# Nanobody variants against a bacterial phosphoribosyl-AMP cyclohydrolase

Target, phosphoribosyl-AMP cyclohydrolase: MSDNPQEYELDWDVEKRLKLNDAGLVPAIVQADGTNEVLMMAWMDTHALAYTLATRRGTYFSRSRNEYWIKGLTSGNVQEVTGLALDCDGDTVLLTVKQTGGACHTGAHTCFDNDVLL

Starting nanobody (VHH): EVQLVESGGGVVQPGRSLRLSCAASGFPVHARSMHWVRQAPGKGLEWIGNIRTSGKTDYNPSLKSLVTISRDDSTNTLYLQMNSLRAEDTAIYYCARGAGGRSGGGGGFHFDYWGKGTLVTVSS

Structure prediction before any mutation:
Amino acid sequence: MSDNPQEYELDWDVEKRLKLNDAGLVPAIVQADGTNEVLMMAWMDTHALAYTLATRRGTYFSRSRNEYWIKGLTSGNVQEVTGLALDCDGDTVLLTVKQTGGACHTGAHTCFDNDVLL
Amino acid sequence: EVQLVESGGGVVQPGRSLRLSCAASGFPVHARSMHWVRQAPGKGLEWIGNIRTSGKTDYNPSLKSLVTISRDDSTNTLYLQMNSLRAEDTAIYYCARGAGGRSGGGGGFHFDYWGKGTLVTVSS
Repeated sequence: MSDNPQEYELDWDVEKRLKLNDAGLVPAIVQADGTNEVLMMAWMDTHALAYTLATRRGTYFSRSRNEYWIKGLTSGNVQEVTGLALDCDGDTVLLTVKQTGGACHTGAHTCFDNDVLL
Repeated sequence: EVQLVESGGGVVQPGRSLRLSCAASGFPVHARSMHWVRQAPGKGLEWIGNIRTSGKTDYNPSLKSLVTISRDDSTNTLYLQMNSLRAEDTAIYYCARGAGGRSGGGGGFHFDYWGKGTLVTVSS
């Protein structure tokens, strides 16, 4: 199993249904399998999406680091993808995952736990 | 680096079946669409079919009932099963790796790597 998302390409019947932004990215909402609790949001390009579909590893594109990140590859806080869907316009991806440990790089359960405004 | 090596060719009697193998190295075989193409003596290339990254297959309509493409991700190997072989199936058989996003559709396929081919001769 490769650790290089760039080796992976989408089949055309999937790629044609995506509406990527100007940077070639689509937002991904990540929810917990079973509870549907929203864990995090991240960005994917076509290679990250292809890799995720092929390997079931939650994999994203970091805009700030300009690189791929396979969730939990280093930390052990892995995401096993059990579902993946496009929204009706194809401009957003919904991932359903079994999350080991905290979903947020801060260690928190979700990325929305620590800075609550309402 | 990327290599594709076909095997399983040889002389076979009409009506028999034959399975060809394509050993892939340098990339995971499931990461790209993979294709079988053949060339009969004195003829152009003929696309046989593909297997998509999803595992879904597409076939040349004229060959669809005679061939099956499969993939074994654990051995990194692509297969072509051919049944009810005829003299006109005599050809060099190549496996090829898809390049670019479009595959299985209209127009043309783009391939970035090819094997050297394996000869199948259907003869009594």

The site centers on the target's acidic N-terminal stretch, Glu7 to Asp13. In the binder's first recognition loop, CDR1, Pro28, His30 and Ala31 gather around target Tyr8, while Arg32 pairs with target Glu9. CDR2 meets target Asp11 and Asp13, and Arg102 of CDR3 rests against target Trp12. Numbering is sequential along each chain and follows no antibody scheme.

Every structure and binding outcome here comes from prediction, not measurement. Each variant is made from and compared with the working design, the best one so far.

1. R32Y, in CDR1, underperforms the starting design in silico. Arg32 forms a salt bridge with target Glu9 and a hydrogen bond to the backbone of target Glu7. The tyrosine variant has no reliably modelled pose, plausibly because a neutral ring cannot reproduce these interactions. Arg32 stays.

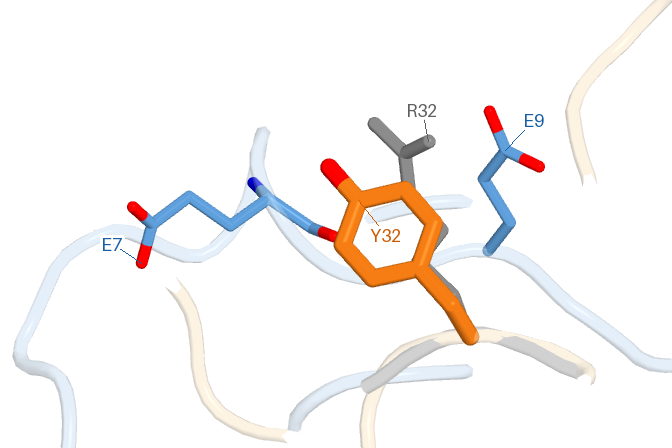
R32Y laid onto the earlier design's pose, with the old side chain gray, the new one orange, and target Glu7 and Glu9 blue. Throughout, dashed lines are the polar contacts of just the one model drawn; the text follows the consensus of the predictions, so the two can differ.

2. A31F, in CDR1, is computed to be unfavorable. Ala31 sits against target Tyr8 and makes a backbone-to-backbone hydrogen bond with target Glu9. With phenylalanine the binder's placement becomes uncertain, suggesting that chains this close leave little room for a ring. Alanine is kept.

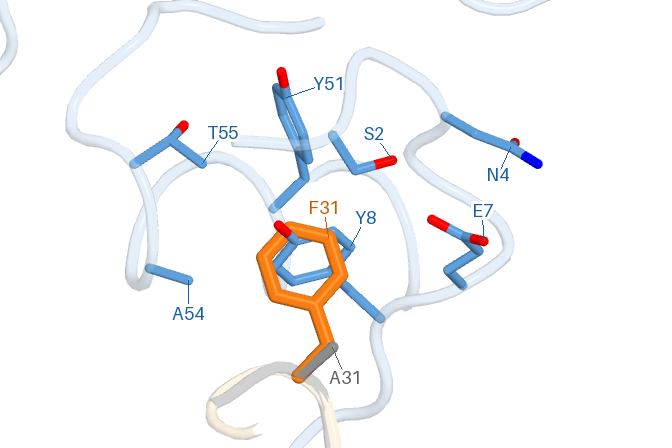
A31F laid onto the earlier design's pose, among target residues including Glu7, Tyr8, Tyr51 and Ala54.

3. R52V, in CDR2, makes the nanobody less likely to bind, by the model. Arg52 lies against target Asp11 and forms a salt bridge with target Asp13. Valine has neither the reach nor the charge for this acidic pair, which may explain why no dependable complex emerges. The replacement is dropped.

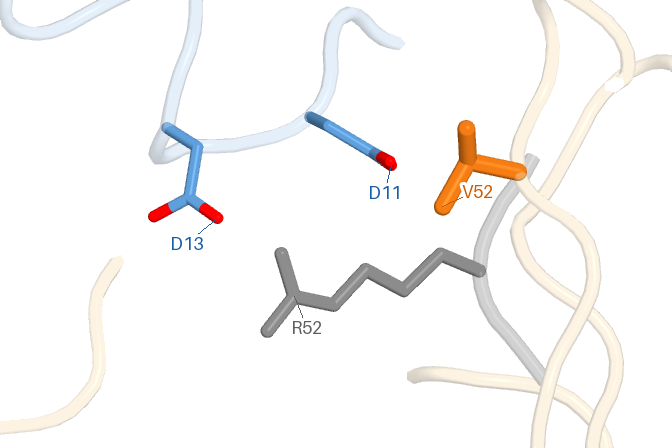
R52V with target Asp11 and Asp13.

4. G100I, in CDR3, is predicted to be damaging. Gly100 only grazes target Glu9, so lost contacts hardly explain why the variant cannot be placed with confidence. A branched side chain may restrict this glycine-rich loop, and glycine remains.

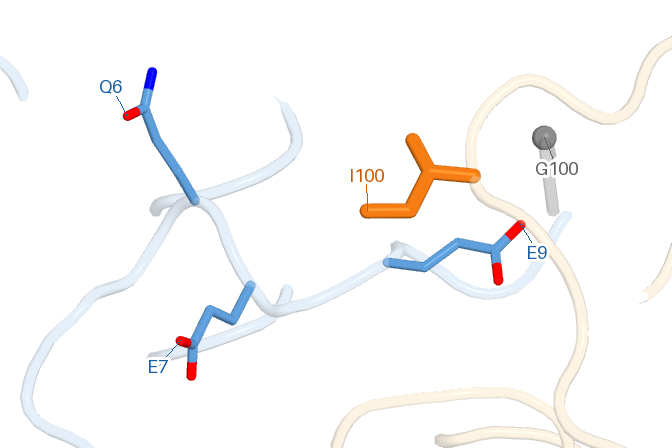
G100I with target Gln6, Glu7 and Glu9.

5. A31M, in CDR1, underperforms in silico. Alanine's fit against target Tyr8 and Glu9 gives way to an uncertain pose. Methionine is more flexible than phenylalanine, so size is the likelier shared problem. The working design is unchanged.

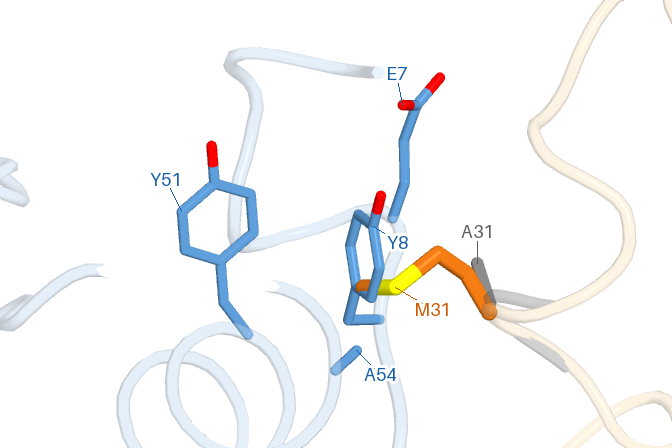
A31M laid onto the earlier design's pose, with target Glu7, Tyr8, Tyr51 and Ala54.

6. R32K, in CDR1, is computed to be unfavorable and is set aside. Lysine keeps the positive charge that suits target Glu9, yet the model finds no convincing pose. Charge alone therefore seems insufficient, perhaps because arginine's broad guanidinium group can engage target Glu9 and the Glu7 backbone together.

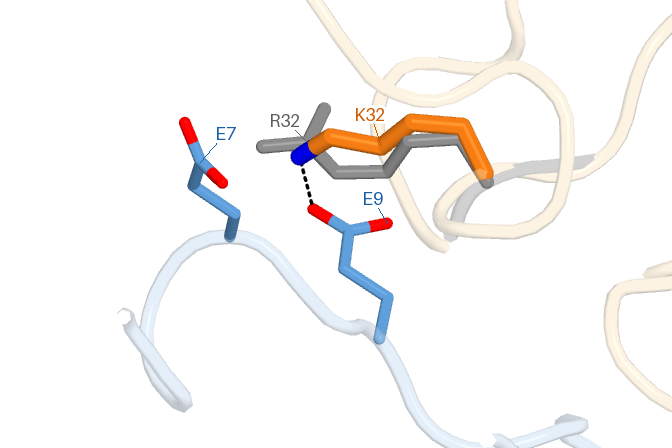
R32K with target Glu7 and Glu9.

7. G26S and H30I, made together in CDR1, outperform the working design in silico. Gly26 brushes target Glu7, whereas Ser26 has no consistent target contact. Ile30 gives up histidine's hydrogen bond to target Tyr8 but stays against the ring and also reaches target Ala54, both suitable partners for a nonpolar side chain. Binder framework residue Asp73 gains contact with target Met1. The contacts point toward position 30, but neither replacement is tested alone. Both are carried forward.

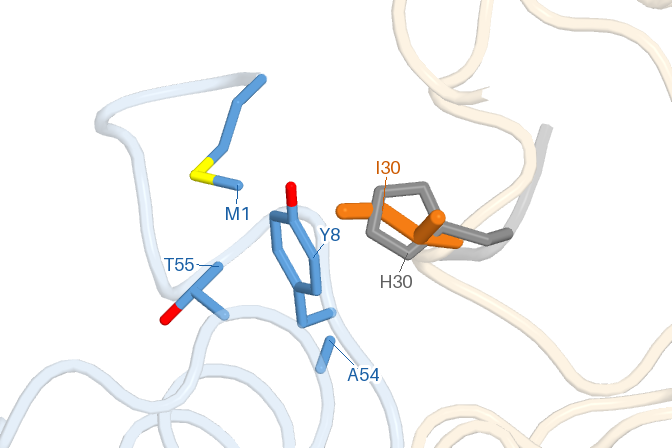
H30I with target Met1, Tyr8, Ala54 and Thr55.

8. A31V, in CDR1, is predicted to be severely damaging. Ala31 still lies against target Tyr8 and bonds to the Glu9 backbone, while the valine variant has no trustworthy pose. Even a modest branch next to the backbone appears too much, consistent with the phenylalanine and methionine results. Ala31 is retained.

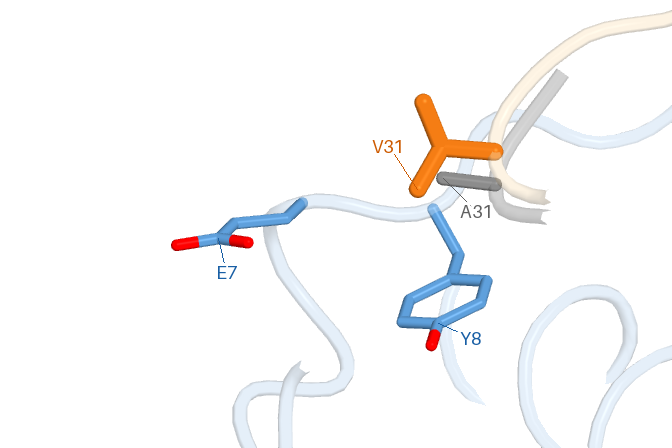
A31V with target Glu7 and Tyr8.

9. T53I, in CDR2, gives a design more likely to bind, by the model. Thr53 hydrogen-bonds to target Asp11 in the starting design, but in the working design it only skims target Glu9, Asp11, Leu53 and Ala54. Isoleucine settles against target Leu10, Ala50 and Leu53. This hydrophobic packing apparently outweighs the contacts lost between binder Arg52 and target Asp11, and between binder Ser54 and target Leu53. Ile53 is adopted.

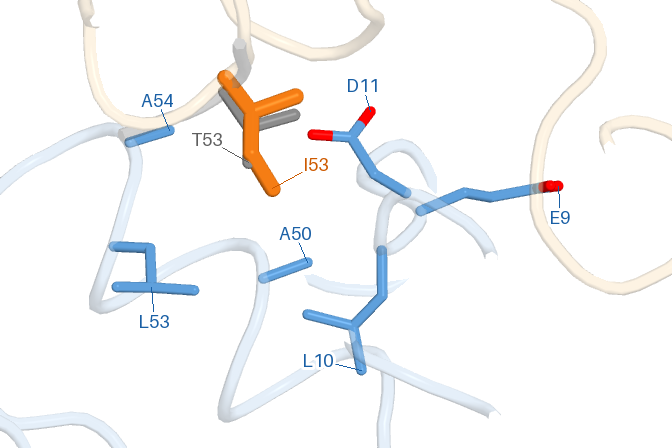
T53I with target Glu9, Leu10, Asp11, Ala50, Leu53 and Ala54.

10. G101A, in CDR3, is predicted to be tolerated, with essentially no change. Gly101 makes a backbone hydrogen bond with the main chain of target Leu10, whereas alanine only lightly touches target Glu9, Leu10 and Glu15. Binder Arg52 regains contact with target Asp11, which may offset the loss. The working design keeps glycine.

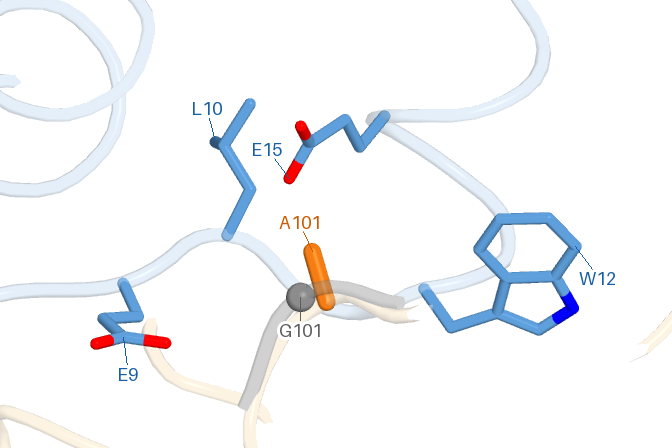
G101A with target Glu9, Leu10, Trp12 and Glu15.

11. I30N, in CDR1, is computed to be favorable. Asparagine preserves isoleucine's packing with target Tyr8 and Ala54 and restores a hydrogen bond to Tyr8, although binder Asp73 loses touch with target Met1. The small amide seems to combine histidine's polar interaction with isoleucine's fit. Asn30 joins the working design.

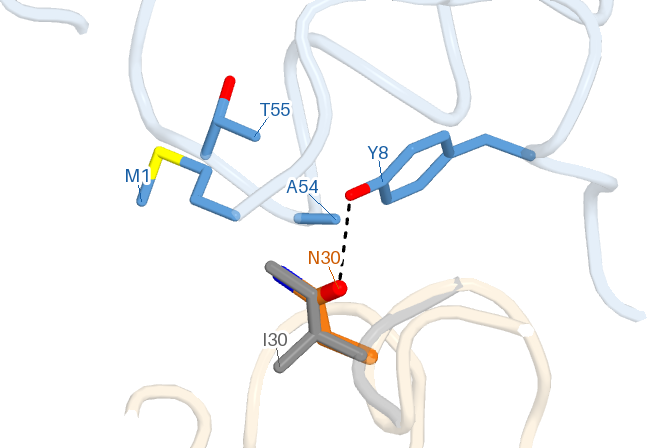
I30N with target Met1, Tyr8, Ala54 and Thr55.

12. R32H, in CDR1, leaves the nanobody far less likely to bind, by the model. Arg32 lies along target Glu9 and forms a salt bridge with it, while histidine yields no credible complex. Shorter and mostly neutral, it probably lacks both the reach and the charge required. Arginine stays.

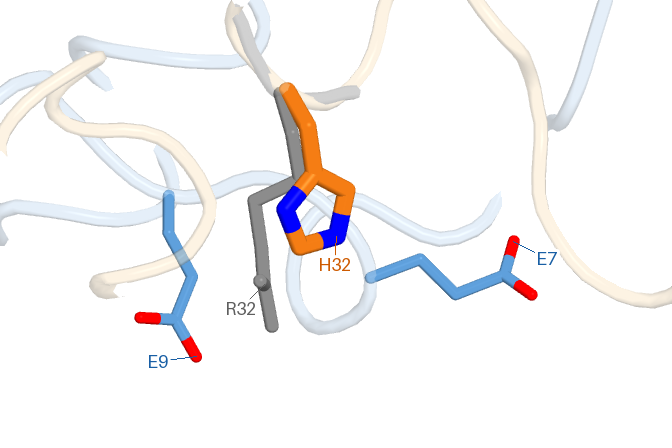
R32H laid onto the earlier design's pose, with target Glu7 and Glu9.

13. S54G, in CDR2, underperforms in silico. Serine and glycine both hydrogen-bond through their backbone to target Arg56, so the contacts do not explain the difference. Added loop flexibility is one possible cause. Ser54 is kept.

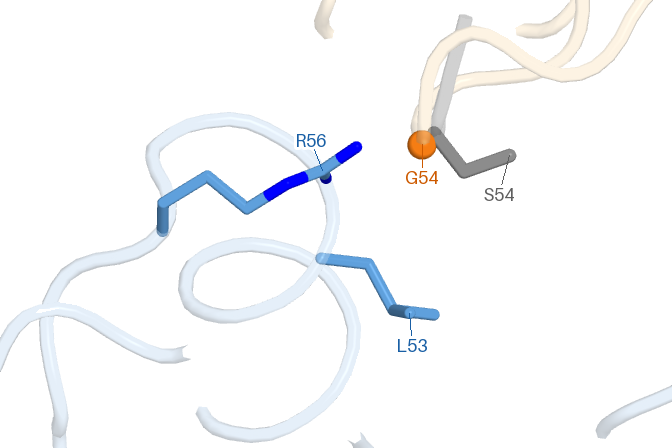
S54G with target Leu53 and Arg56.

14. I53L, in CDR2, is predicted to be advantageous. Packing shifts from target Leu10, Ala50 and Leu53 to target Ala50 and Ala54. Leucine is the same size as isoleucine but branches farther from the backbone, which may better suit the helix surface formed by these alanines. The replacement is carried forward.

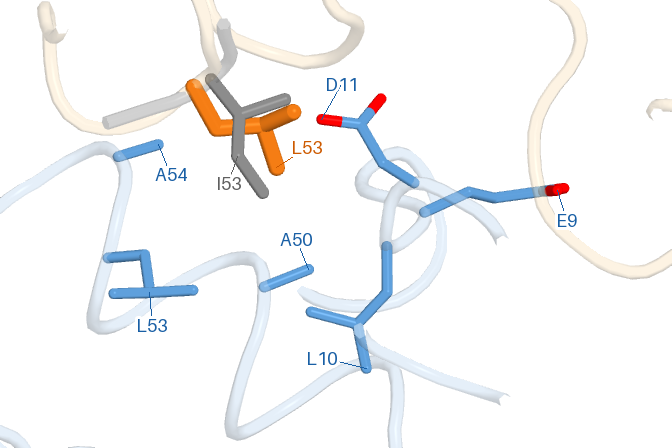
I53L with target Glu9, Leu10, Asp11, Ala50, Leu53 and Ala54.

15. S33L, in CDR1, is computed to be unfavorable. Ser33 hydrogen-bonds to target Asp11, whereas leucine merely rests against it. Exchanging a carboxylate's polar partner for a hydrocarbon is the probable cost, and serine remains.

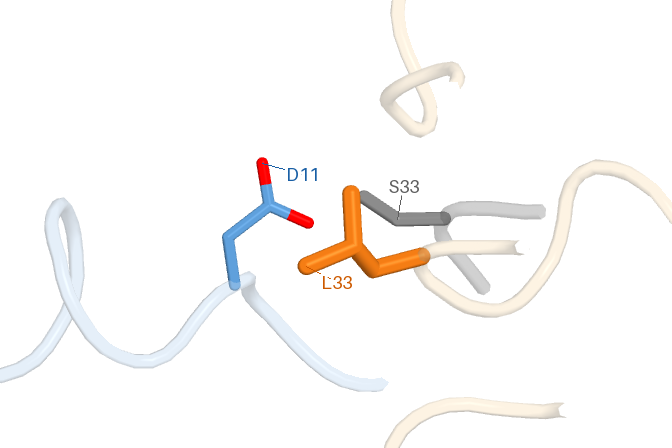
S33L with target Asp11.

The best design overall carries G26S, H30N and T53L relative to the start. It outperforms the start by a wide margin in silico, and its interface is predicted with confidence.

Final sequence: EVQLVESGGGVVQPGRSLRLSCAASSFPVNARSMHWVRQAPGKGLEWIGNIRLSGKTDYNPSLKSLVTISRDDSTNTLYLQMNSLRAEDTAIYYCARGAGGRSGGGGGFHFDYWGKGTLVTVSS

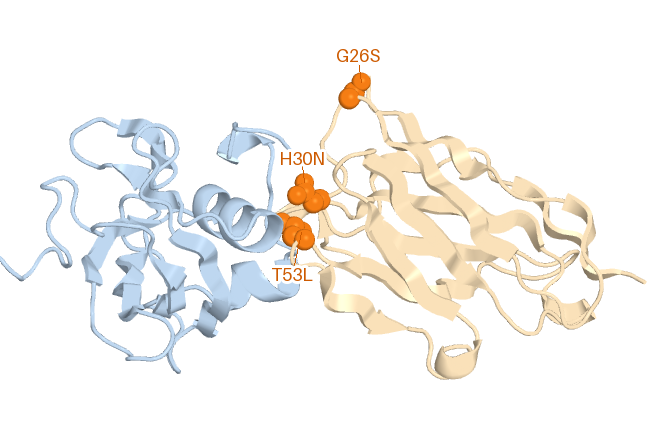
The whole final complex, with the target pale blue, the binder pale orange, and side chains that differ from the start as orange spheres.

For this target, the predictions favor a CDR1 that fits closely along target Glu7 to Asp11. Binder Pro28 lies against target Glu7 and Tyr8, and position 30 does best with asparagine, which hydrogen-bonds to both target Tyr8 and the Ala54 backbone in the final model. Position 31 calls for a side chain as small as alanine, and position 33 for a small hydrogen-bond donor facing target Asp11. Arginine is preferred at 32 over tyrosine, lysine and histidine, although the final model shows only packing with target Glu9.

In CDR2, the predictions favor arginine at 52 for salt bridges with target Asp11 and Asp13, leucine at 53 against target Ala50 and Ala54, and serine over glycine at 54. CDR3 adds a backbone bond from Gly101 to target Leu10, though alanine is tolerated there, and Arg102 meets target Trp12. The changes to avoid, by the model, are added bulk at binder positions 31 and 100, loss of arginine at 32 or 52, and a hydrophobic side chain at 33.